# Substitutions in a minibinder against a TerB family protein

The target was a TerB family tellurite resistance protein from Bacteroidota, possibly a single domain of it. The binder was a 77-residue minibinder with three helices.

Target sequence: MNFFNPIKEKMNEKLSLLKELIKLSRVDKEVRDEEYQFLVIIAKTLGISNQELDDIFKKYIEFTPPKLEPHRILQFQRLVLLANVDLELDKKELSHLKKAGFLLGLREEAINKVIQEMHNHERGLIPEKILIDIFKVFHN

Starting binder: MSEEELIEFMRELGEYRREIFQILRKNLKKAREEGDEEAINNNYEHMPDEDRERALELTKKYLPVYMEFSRKAEESQ

A model of the two together, with the target as the first chain:
């Protein structure tokens, strides 16, 4: 079975994948060169042109956080995991992660605690329950 | 999607991203040092053949995982 046959894939599924990957990469208006080039590789493998990818970016340039707090916390967990890709977080990546948490509507004190906690877990993989408990502690 | 499923998907996606970003960071750094704007803007096409083939191999391996994650994320909304 050929899982990568572009003729058998629906365009809707390809667009949905790119939309989800863009959500994972964009909490603010900036996209790092590495993240964009990663998305280009994915788009090429799916048979999607650079112009089509750029059109999708234009549609999703404005970020709207999830309405429910548990969903905002889960999105932040995904960003924490992505930020630990190379296992060494520099000042720019930490600043981006803090900004992303703030734009998701999360409390700064809880964001800072999560950033501390990720150093206690391999590859920054903080269990969802620990994340929720952190945000419960800092909820007023 | 259950918490356990999400964690497993993110673990696999994290491994894929870690390997791809190592390739991309190396080749983007080289392109910037050389001032090669075309290689910055089309890094995949301008990286060494070995790196491009590895990136394609990784993407083909993990693309089904990403497709399944996307479908489940859509169902949760």
């Amino acid at each position: 079975m050929n899982f990568f046959n572009p003729i058998k894939e629906k365009m809707n599924e390809k667009l949905s994948l790119l939309k989800e990957l863009i959500k994972l990469s964009r909490v603010d208006k900036e996209v790092r060169d590495e993240e964009y080039q990663f998305l280009v590789i994915i788009a090429k493998t799916l048979g999607i042109s650079n112009q089509e990818l750029d059109d999708i970016f234009k549609k999703y340039i404005e970020f709207t956080p999830p309405k429910l707090e548990p969903h905002r916390i889960l999105q932040f967990q995904r960003l924490v995991l992505l930020a630990n890709v190379d296992l060494e977080l520099d000042k720019k990546e930490l600043s981006h992660l803090k900004k992303a948490g703030f734009l998701l509507g999360l409390r700064e004190e809880a964001i800072n605690k999560v950033i501390q906690e990720m150093h206690n877990h391999e590859r920054g993989l903080i269990p969802e329950k620990i994340l929720i408990d952190i945000f419960k502690v800092f909820h007023n | 999607m259950s918490e356990e499923e999400l964690i497993e998907f993110m673990r696999e996606l994290g491994e894929y991203r870690r390997e791809i970003f190592q390739i991309l960071r190396k080749n983007l750094k080289k392109a910037r040092e050389e001032g090669d704007e075309e290689a910055i803007n089309n890094n995949y096409e301008h990286m060494p053949d070995e790196d491009r083939e590895r990136a394609l191999e990784l993407t083909k391996k993990y693309l089904p995982v990403y497709m399944e994650f996307s479908r489940k994320a859509e169902e949760s909304q």

The target's site was mostly helical. It combined hydrophobic residues, including Leu17, Phe38, Ile41, Ile42 and Leu82, with polar and charged ones, including Asp33, Glu34, Glu35, Gln37, Lys44 and Arg78.

All structures and binding changes were computed, not measured. Each step made substitutions in the best binder so far, called the working design, and was compared with it.

## 1. Leu6→Phe, Arg32→Leu and Leu63→Met

When Leu6→Phe, Arg32→Leu and Leu63→Met were introduced, predicted binding weakened sharply. Binder Leu6 had grazed target Gln77 and Arg78, binder Arg32 had formed a salt bridge with target Asp33, and binder Leu63 had rested on target Phe4 and Leu46. The variant had no reliable pose, and no single substitution could be blamed.

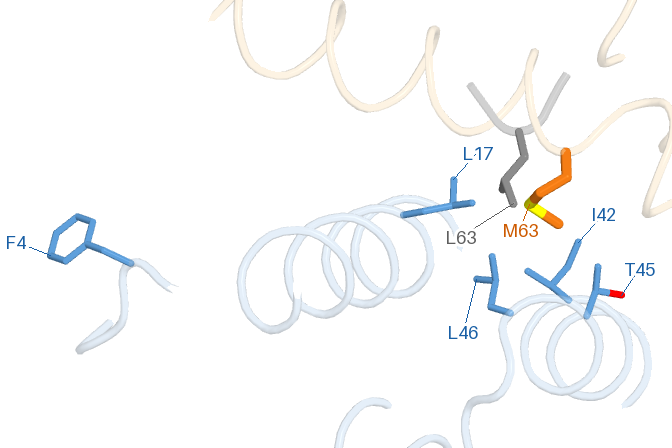
Binder Leu63→Met, with the old side chain gray, the new one orange, and target residues including Phe4 and Leu46 blue. In every panel, a dashed line is a polar contact in that particular model; the description keeps to bonds found in a majority of the models.

## 2. Ala55→Glu

With Ala55→Glu in place, modelled binding was weaker than for the working design. The alanine, in helix 3, had lightly touched target Ile41. A larger, charged group may have fitted poorly beside that hydrophobic residue, although the variant could not be placed with confidence.

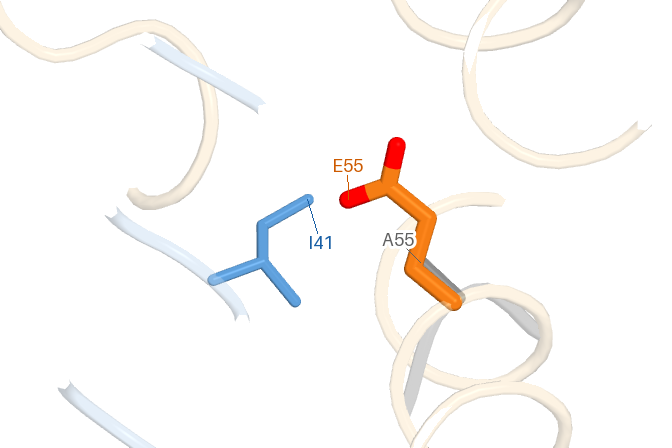
Ala55→Glu near target Ile41, overlaid on the earlier pose.

## 3. Leu24→Asp

On this prediction, Leu24→Asp made binding much weaker. The leucine, in helix 1, had packed against target Gln37, Phe38 and Ile41. No dependable pose emerged, plausibly because a charge is costly to bury against such a nonpolar surface.

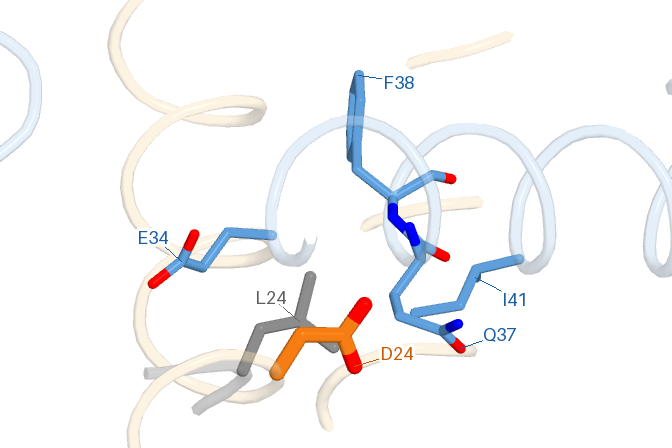
Leu24→Asp near target Gln37, Phe38 and Ile41, overlaid on the earlier pose.

## 4. Arg17→Lys

In silico, the Arg17→Lys variant's affinity declined. The arginine, in helix 1, had paired with target Glu35 and lain against Phe38 and Leu82, despite the like charge of target Arg32 nearby. Lysine contacted only target Val85, and binder Tyr66 lost its packing with target Phe38. Keeping the positive charge was apparently not enough.

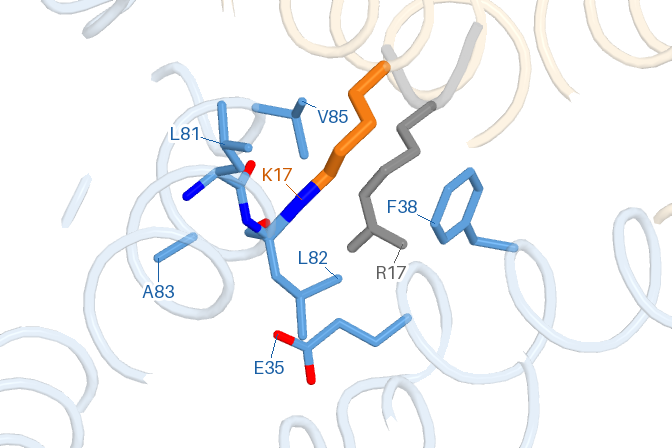
Arg17→Lys with target Glu35, Phe38, Leu82 and Val85.

## 5. Asn43→Ser

According to the prediction, Asn43→Ser made the binder no better or worse at holding the target. Both versions of this loop residue touched target Gln37 and hydrogen-bonded to it through the backbone, which probably explained the tolerance. The working design kept asparagine.

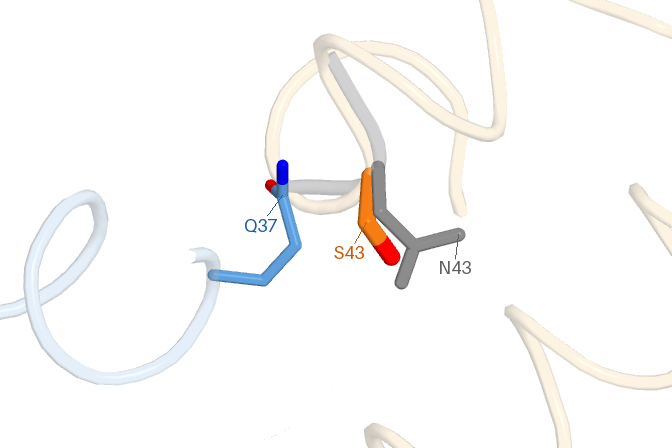
Asn43→Ser beside target Gln37, with the old binder overlaid on the new pose.

## 6. Arg18→Asn

Carrying Arg18→Asn, the binder was impaired in predicted binding. The arginine had only brushed target Val85, and the variant's pose was uncertain, so the contacts did not explain the loss. Asparagine's low helix propensity may have unsettled helix 1.

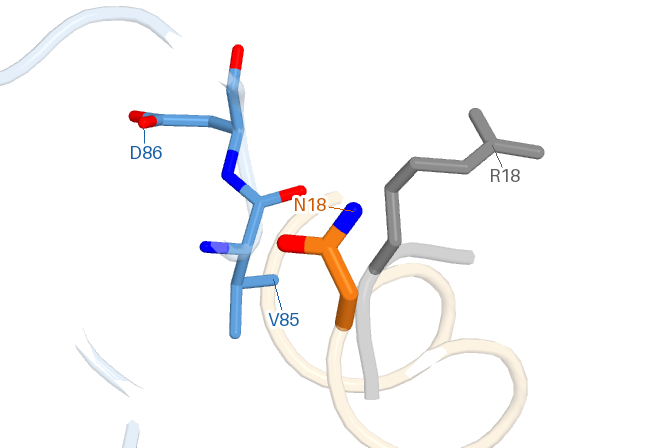
Arg18→Asn near target Val85 and Asp86, overlaid on the earlier pose.

## 7. Arg11→His, Asn42→Asp and Glu74→Asp

Introducing Arg11→His, Asn42→Asp and Glu74→Asp weakened computed binding. Binder position 11 had no stable contact before or after, and position 42 remained peripheral. Binder Glu74 had hydrogen-bonded to target Ser16, whereas the shorter aspartate found no lasting partner. The pose shifted and binder Ser70 also lost its bond to Ser16, but the three effects could not be separated.

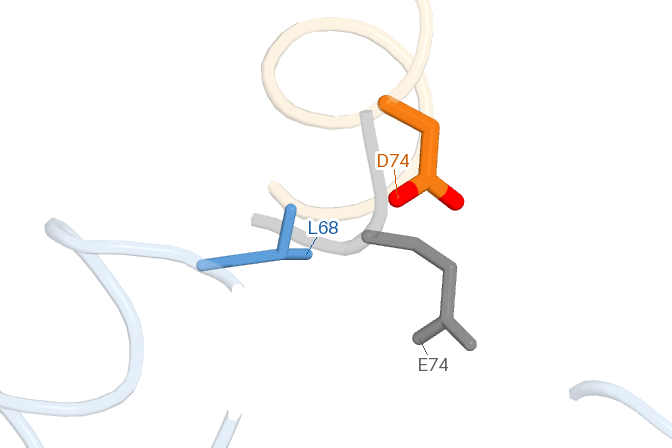
Glu74→Asp near target Leu68, with the old binder overlaid on the new pose.

## 8. Leu6→Thr

With Leu6→Thr in place, predicted binding was about the same. Leucine had skimmed target Gln77 and Arg78, and threonine skimmed only Arg78, suggesting little packing was at stake in this pose. Binder Arg17 gained a salt bridge to target Asp86 without net benefit, and leucine was retained.

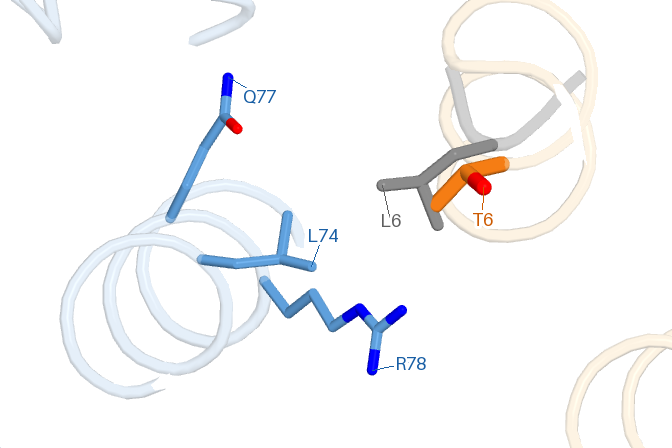
Leu6→Thr with target Leu74, Gln77 and Arg78.

## 9. Ala73→Met

On this prediction, Ala73→Met made essentially no difference to binding. The alanine, in helix 3, had made marginal contact with target Glu20. Methionine reached target Arg78, but binder Ser70 lost its contacts with target Ser16 and Leu17, perhaps cancelling any gain. The substitution was not kept.

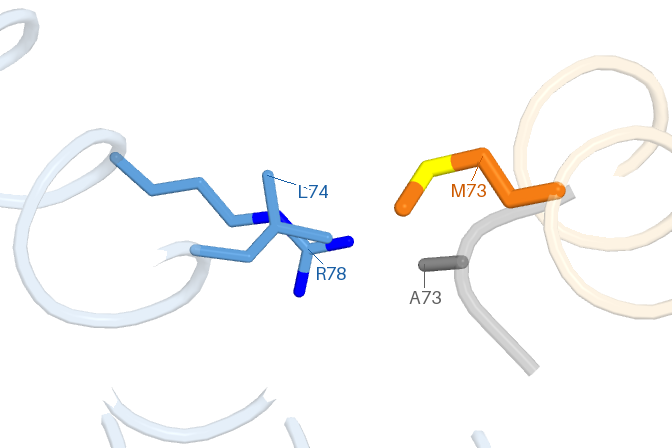
Ala73→Met near target Leu74 and Arg78, with the old binder overlaid on the new pose.

## 10. Glu15→Arg, Leu24→Arg and Asn41→Gln

In silico, the affinity of the variant with Glu15→Arg, Leu24→Arg and Asn41→Gln fell steeply. No trustworthy pose was obtained. Binder Glu15 had lacked a consistent contact, and Asn41 had bonded to target Gln37 through its backbone. Placing a charge against target Phe38 and Ile41 made Leu24→Arg the likeliest cause, as in step 3, though it was not tested alone.

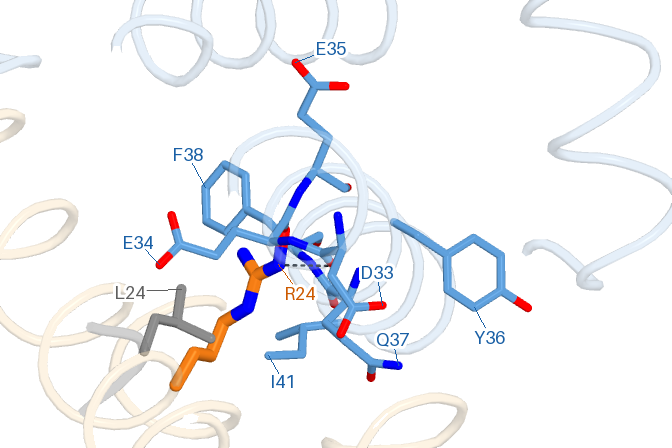
Leu24→Arg with target Glu34, Gln37, Phe38 and Ile41.

## 11. Arg17→Tyr, Phe21→Ile and Tyr44→Phe

According to the prediction, Arg17→Tyr, Phe21→Ile and Tyr44→Phe made the binder far better at holding the target. This variant became the working design.

The pose shifted. Binder position 17 exchanged its salt bridge with target Glu35 for packing against Leu74 and Arg78, and no longer set a positive charge near target Arg32. Binder position 21 moved from target Glu34, Glu35 and Phe38 to Leu81, Leu82 and Val85, an aliphatic patch chemically suited to isoleucine. In the loop, binder Phe44 kept the contacts with target Ile41 and Lys44, adding Val40 and a backbone hydrogen bond to Gln37.

Farther away, binder Glu3 paired with target Lys136, and binder Leu6 met target Ile132. Better-matched hydrophobic packing probably contributed, but the credit belonged to the three substitutions jointly.

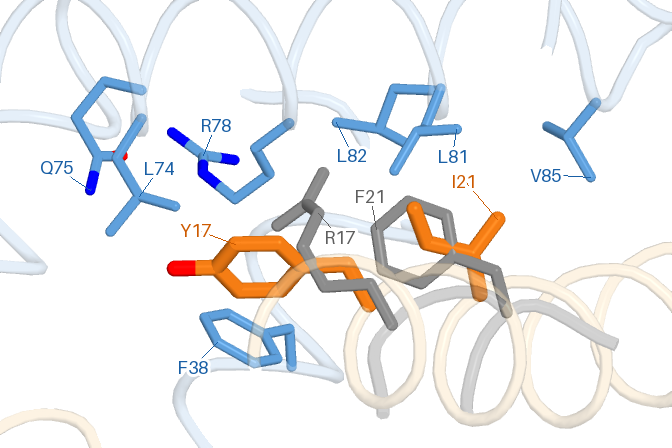
Arg17→Tyr and Phe21→Ile with target Leu74, Arg78, Leu81, Leu82 and Val85, with the old binder overlaid on the new pose.

## 12. Leu28→Arg

Carrying Leu28→Arg, the binder was essentially unchanged in modelled binding. The leucine had lain against target Asp33 and Glu34. Arginine formed a salt bridge with Asp33, but binder Arg32 lost its bridges to both acids. One arginine seemed merely to replace another, and leucine stayed.

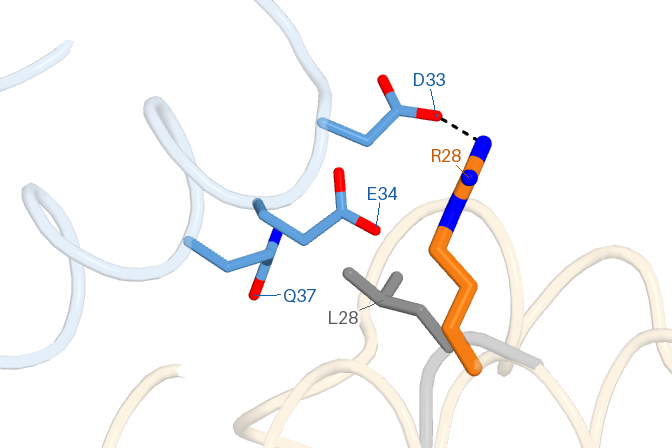
Leu28→Arg with target Asp33, Glu34 and Gln37.

## 13. Tyr17→Arg, Leu28→Val and Asn43→Ala

When Tyr17→Arg, Leu28→Val and Asn43→Ala were introduced, predicted binding weakened greatly. Binder position 17 left target Leu74 and Arg78 for target Leu24 and Phe38. Binder Val28 preserved the leucine's contacts, while Ala43 touched target Gln37 without the hydrogen bond. The pose moved, breaking the contacts with target Ile132 and Lys136. Losing the tyrosine was a plausible, though unisolated, cause.

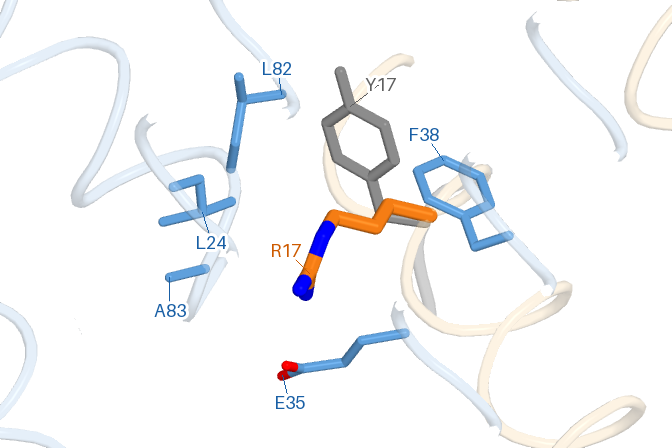
Tyr17→Arg near target Leu24, Glu35 and Phe38, with the old binder overlaid on the new pose.

## 14. Tyr17→Asn

With Tyr17→Asn in place, computed binding was weaker than for the working design. Where tyrosine had packed against target Leu74 and Arg78, asparagine hydrogen-bonded to Gln77, Arg78 and the Leu74 backbone. Binder Leu6 and Ile7 lost their respective contacts with target Ile132 and Lys129. The new hydrogen bonds apparently did not compensate for the ring's packing.

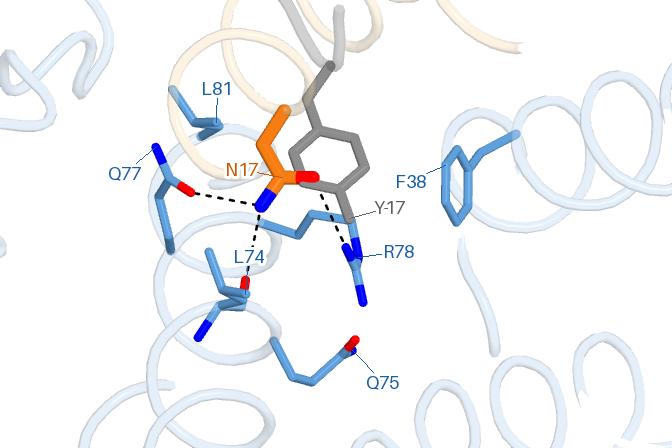
Tyr17→Asn with target Leu74, Gln77 and Arg78.

## 15. Tyr17→Trp, Asn43→Tyr and Glu45→Asn

On this prediction, Tyr17→Trp, Asn43→Tyr and Glu45→Asn made binding weaker. Tryptophan packed against target Phe38 and Arg78 instead of Leu74 and Arg78. Binder Tyr43 touched target Gln37 but lacked the backbone hydrogen bond, and position 45 still only grazed target Lys44. Either the bulkier ring or the altered loop could have been responsible.

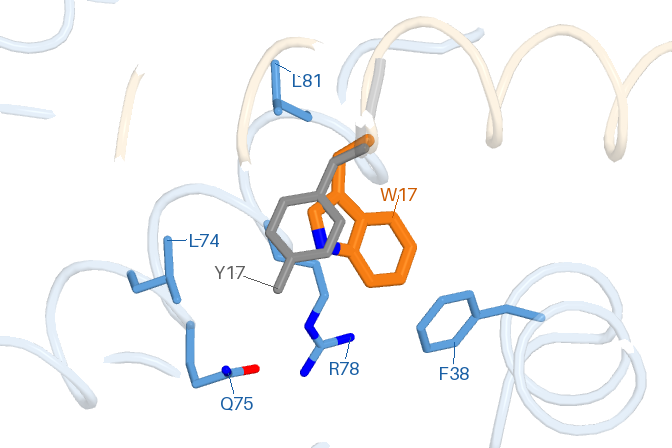
Tyr17→Trp with target Phe38, Leu74, Arg78 and Leu81.

## 16. Tyr17→Arg, Lys60→Glu and Glu74→Ile

In silico, combining Tyr17→Arg, Lys60→Glu and Glu74→Ile lowered affinity substantially. Binder Arg17 returned to target Glu35 and Phe38, close to the like-charged target Arg32. Binder positions 60 and 74 lost their respective contacts with target Thr45 and Leu68. As in step 13, the pose shifted away from target Ile132 and Lys136, which implicated the shared Tyr17→Arg without isolating it.

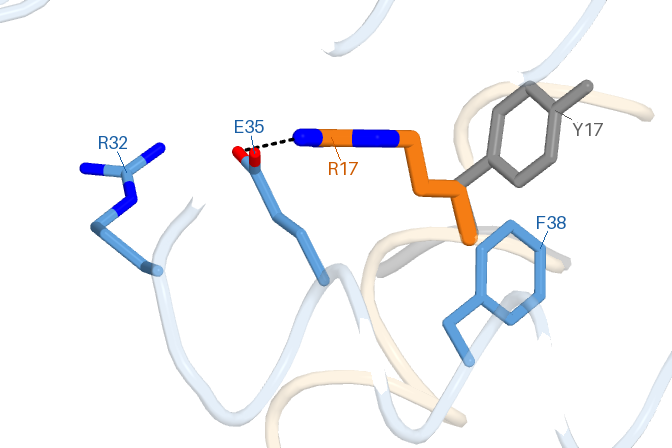
Tyr17→Arg near target Arg32, Glu35 and Phe38, with the old binder overlaid on the new pose.

## 17. Ile20→Leu

According to the prediction, Ile20→Leu left the binder's hold on the target about the same. Both isomers packed against target Phe38, suggesting that this helix 1 position accepted either branching pattern. Isoleucine was retained.

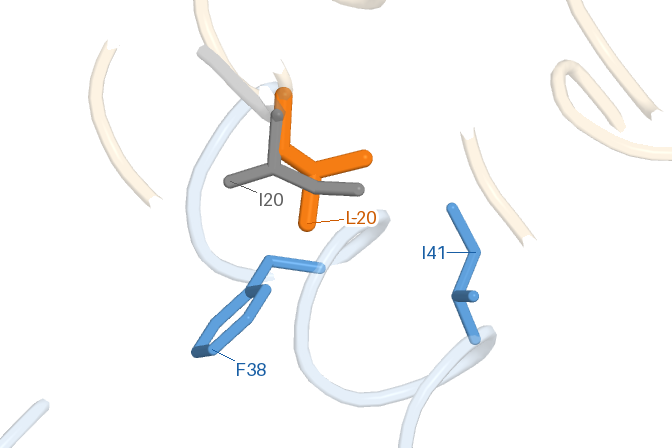
Ile20→Leu with target Phe38 and Ile41.

## 18. Pro64→Ala

Carrying Pro64→Ala, the binder was improved in predicted binding, and the variant became the working design. Neither residue made steady contact with the target, so the effect was presumably indirect. Proline disrupts helical hydrogen bonding, and alanine may have let helix 3 sit more favorably. Consistent with this, binder Thr59 and Tyr62 gained packing with target Phe38, although binder Tyr16 lost it.

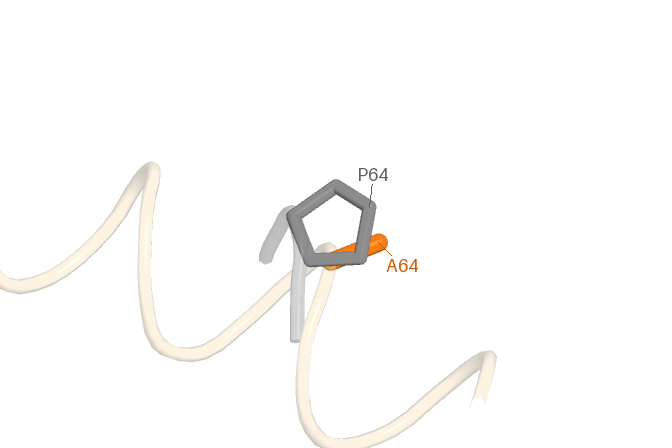
Pro64→Ala, with no target residue close enough to be drawn.

## 19. Arg32→Ala

Introducing Arg32→Ala left modelled binding about the same. The binder's salt bridge with target Asp33 disappeared, and alanine made no lasting contact. The bridge seemingly contributed little, as is common for ion pairs exposed to water. The working design kept arginine.

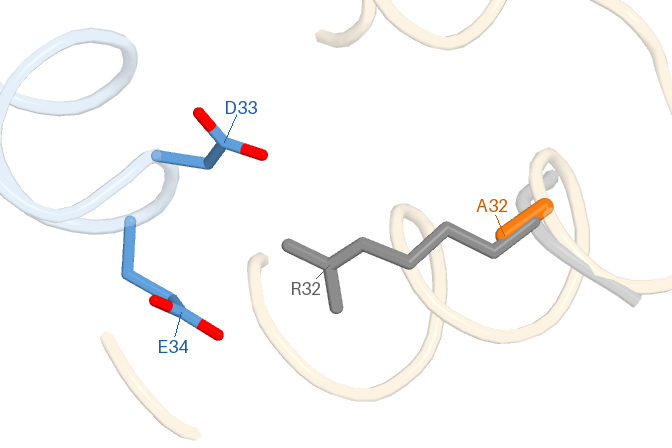
Arg32→Ala near target Asp33 and Glu34.

## The resulting design and what the target favored

The best design came from step 18 and carried Arg17→Tyr, Phe21→Ile, Tyr44→Phe and Pro64→Ala. It had a confidently modelled interface and was predicted to bind far better than the starting binder.

Final binder: MSEEELIEFMRELGEYYREIIQILRKNLKKAREEGDEEAINNNFEHMPDEDRERALELTKKYLAVYMEFSRKAEESQ

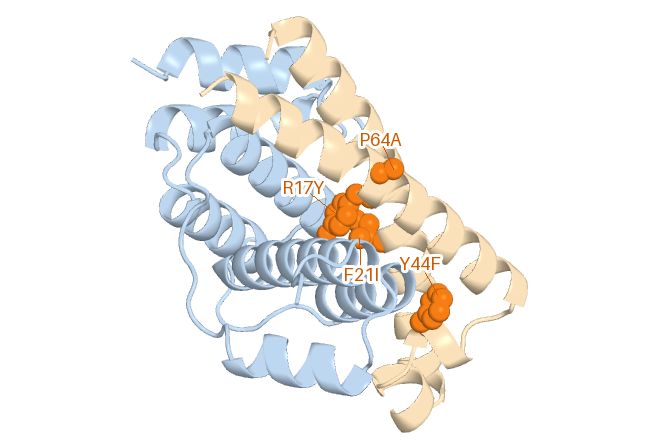
The final complex, with the target pale blue, the binder pale orange, and side chains that differ from the start as orange spheres.

The predictions favored a hydrophobic face on helix 1. Binder Leu24 covered target Phe38 and Ile41, with isoleucine or leucine at position 20 also meeting Phe38. Tyrosine was the preferred residue at binder position 17, where it finally packed against target Phe38, Arg78 and Leu81 and hydrogen-bonded to Glu35. Binder Ile21, against target Leu81, Leu82 and Val85, and Phe44, against target Ile41 and Lys44, were supported only in combination with that tyrosine.

Helix 3 was favored with alanine rather than proline at position 64. Its Thr59, Tyr62, Leu63 and Tyr66 covered target Phe38, Ile42, Leu46 and Leu17, although none was varied alone. Binder residues 40, 41 and 43 held target Gln37 through backbone hydrogen bonds, with asparagine or serine acceptable at 43.

The predictions argued against a charge at binder position 24, glutamate at 55, asparagine at 18, and small polar or basic residues at 17. Adding or removing a salt bridge to target Asp33 mattered little, so close nonpolar packing appeared to count for more than charge pairs at the edge of the site.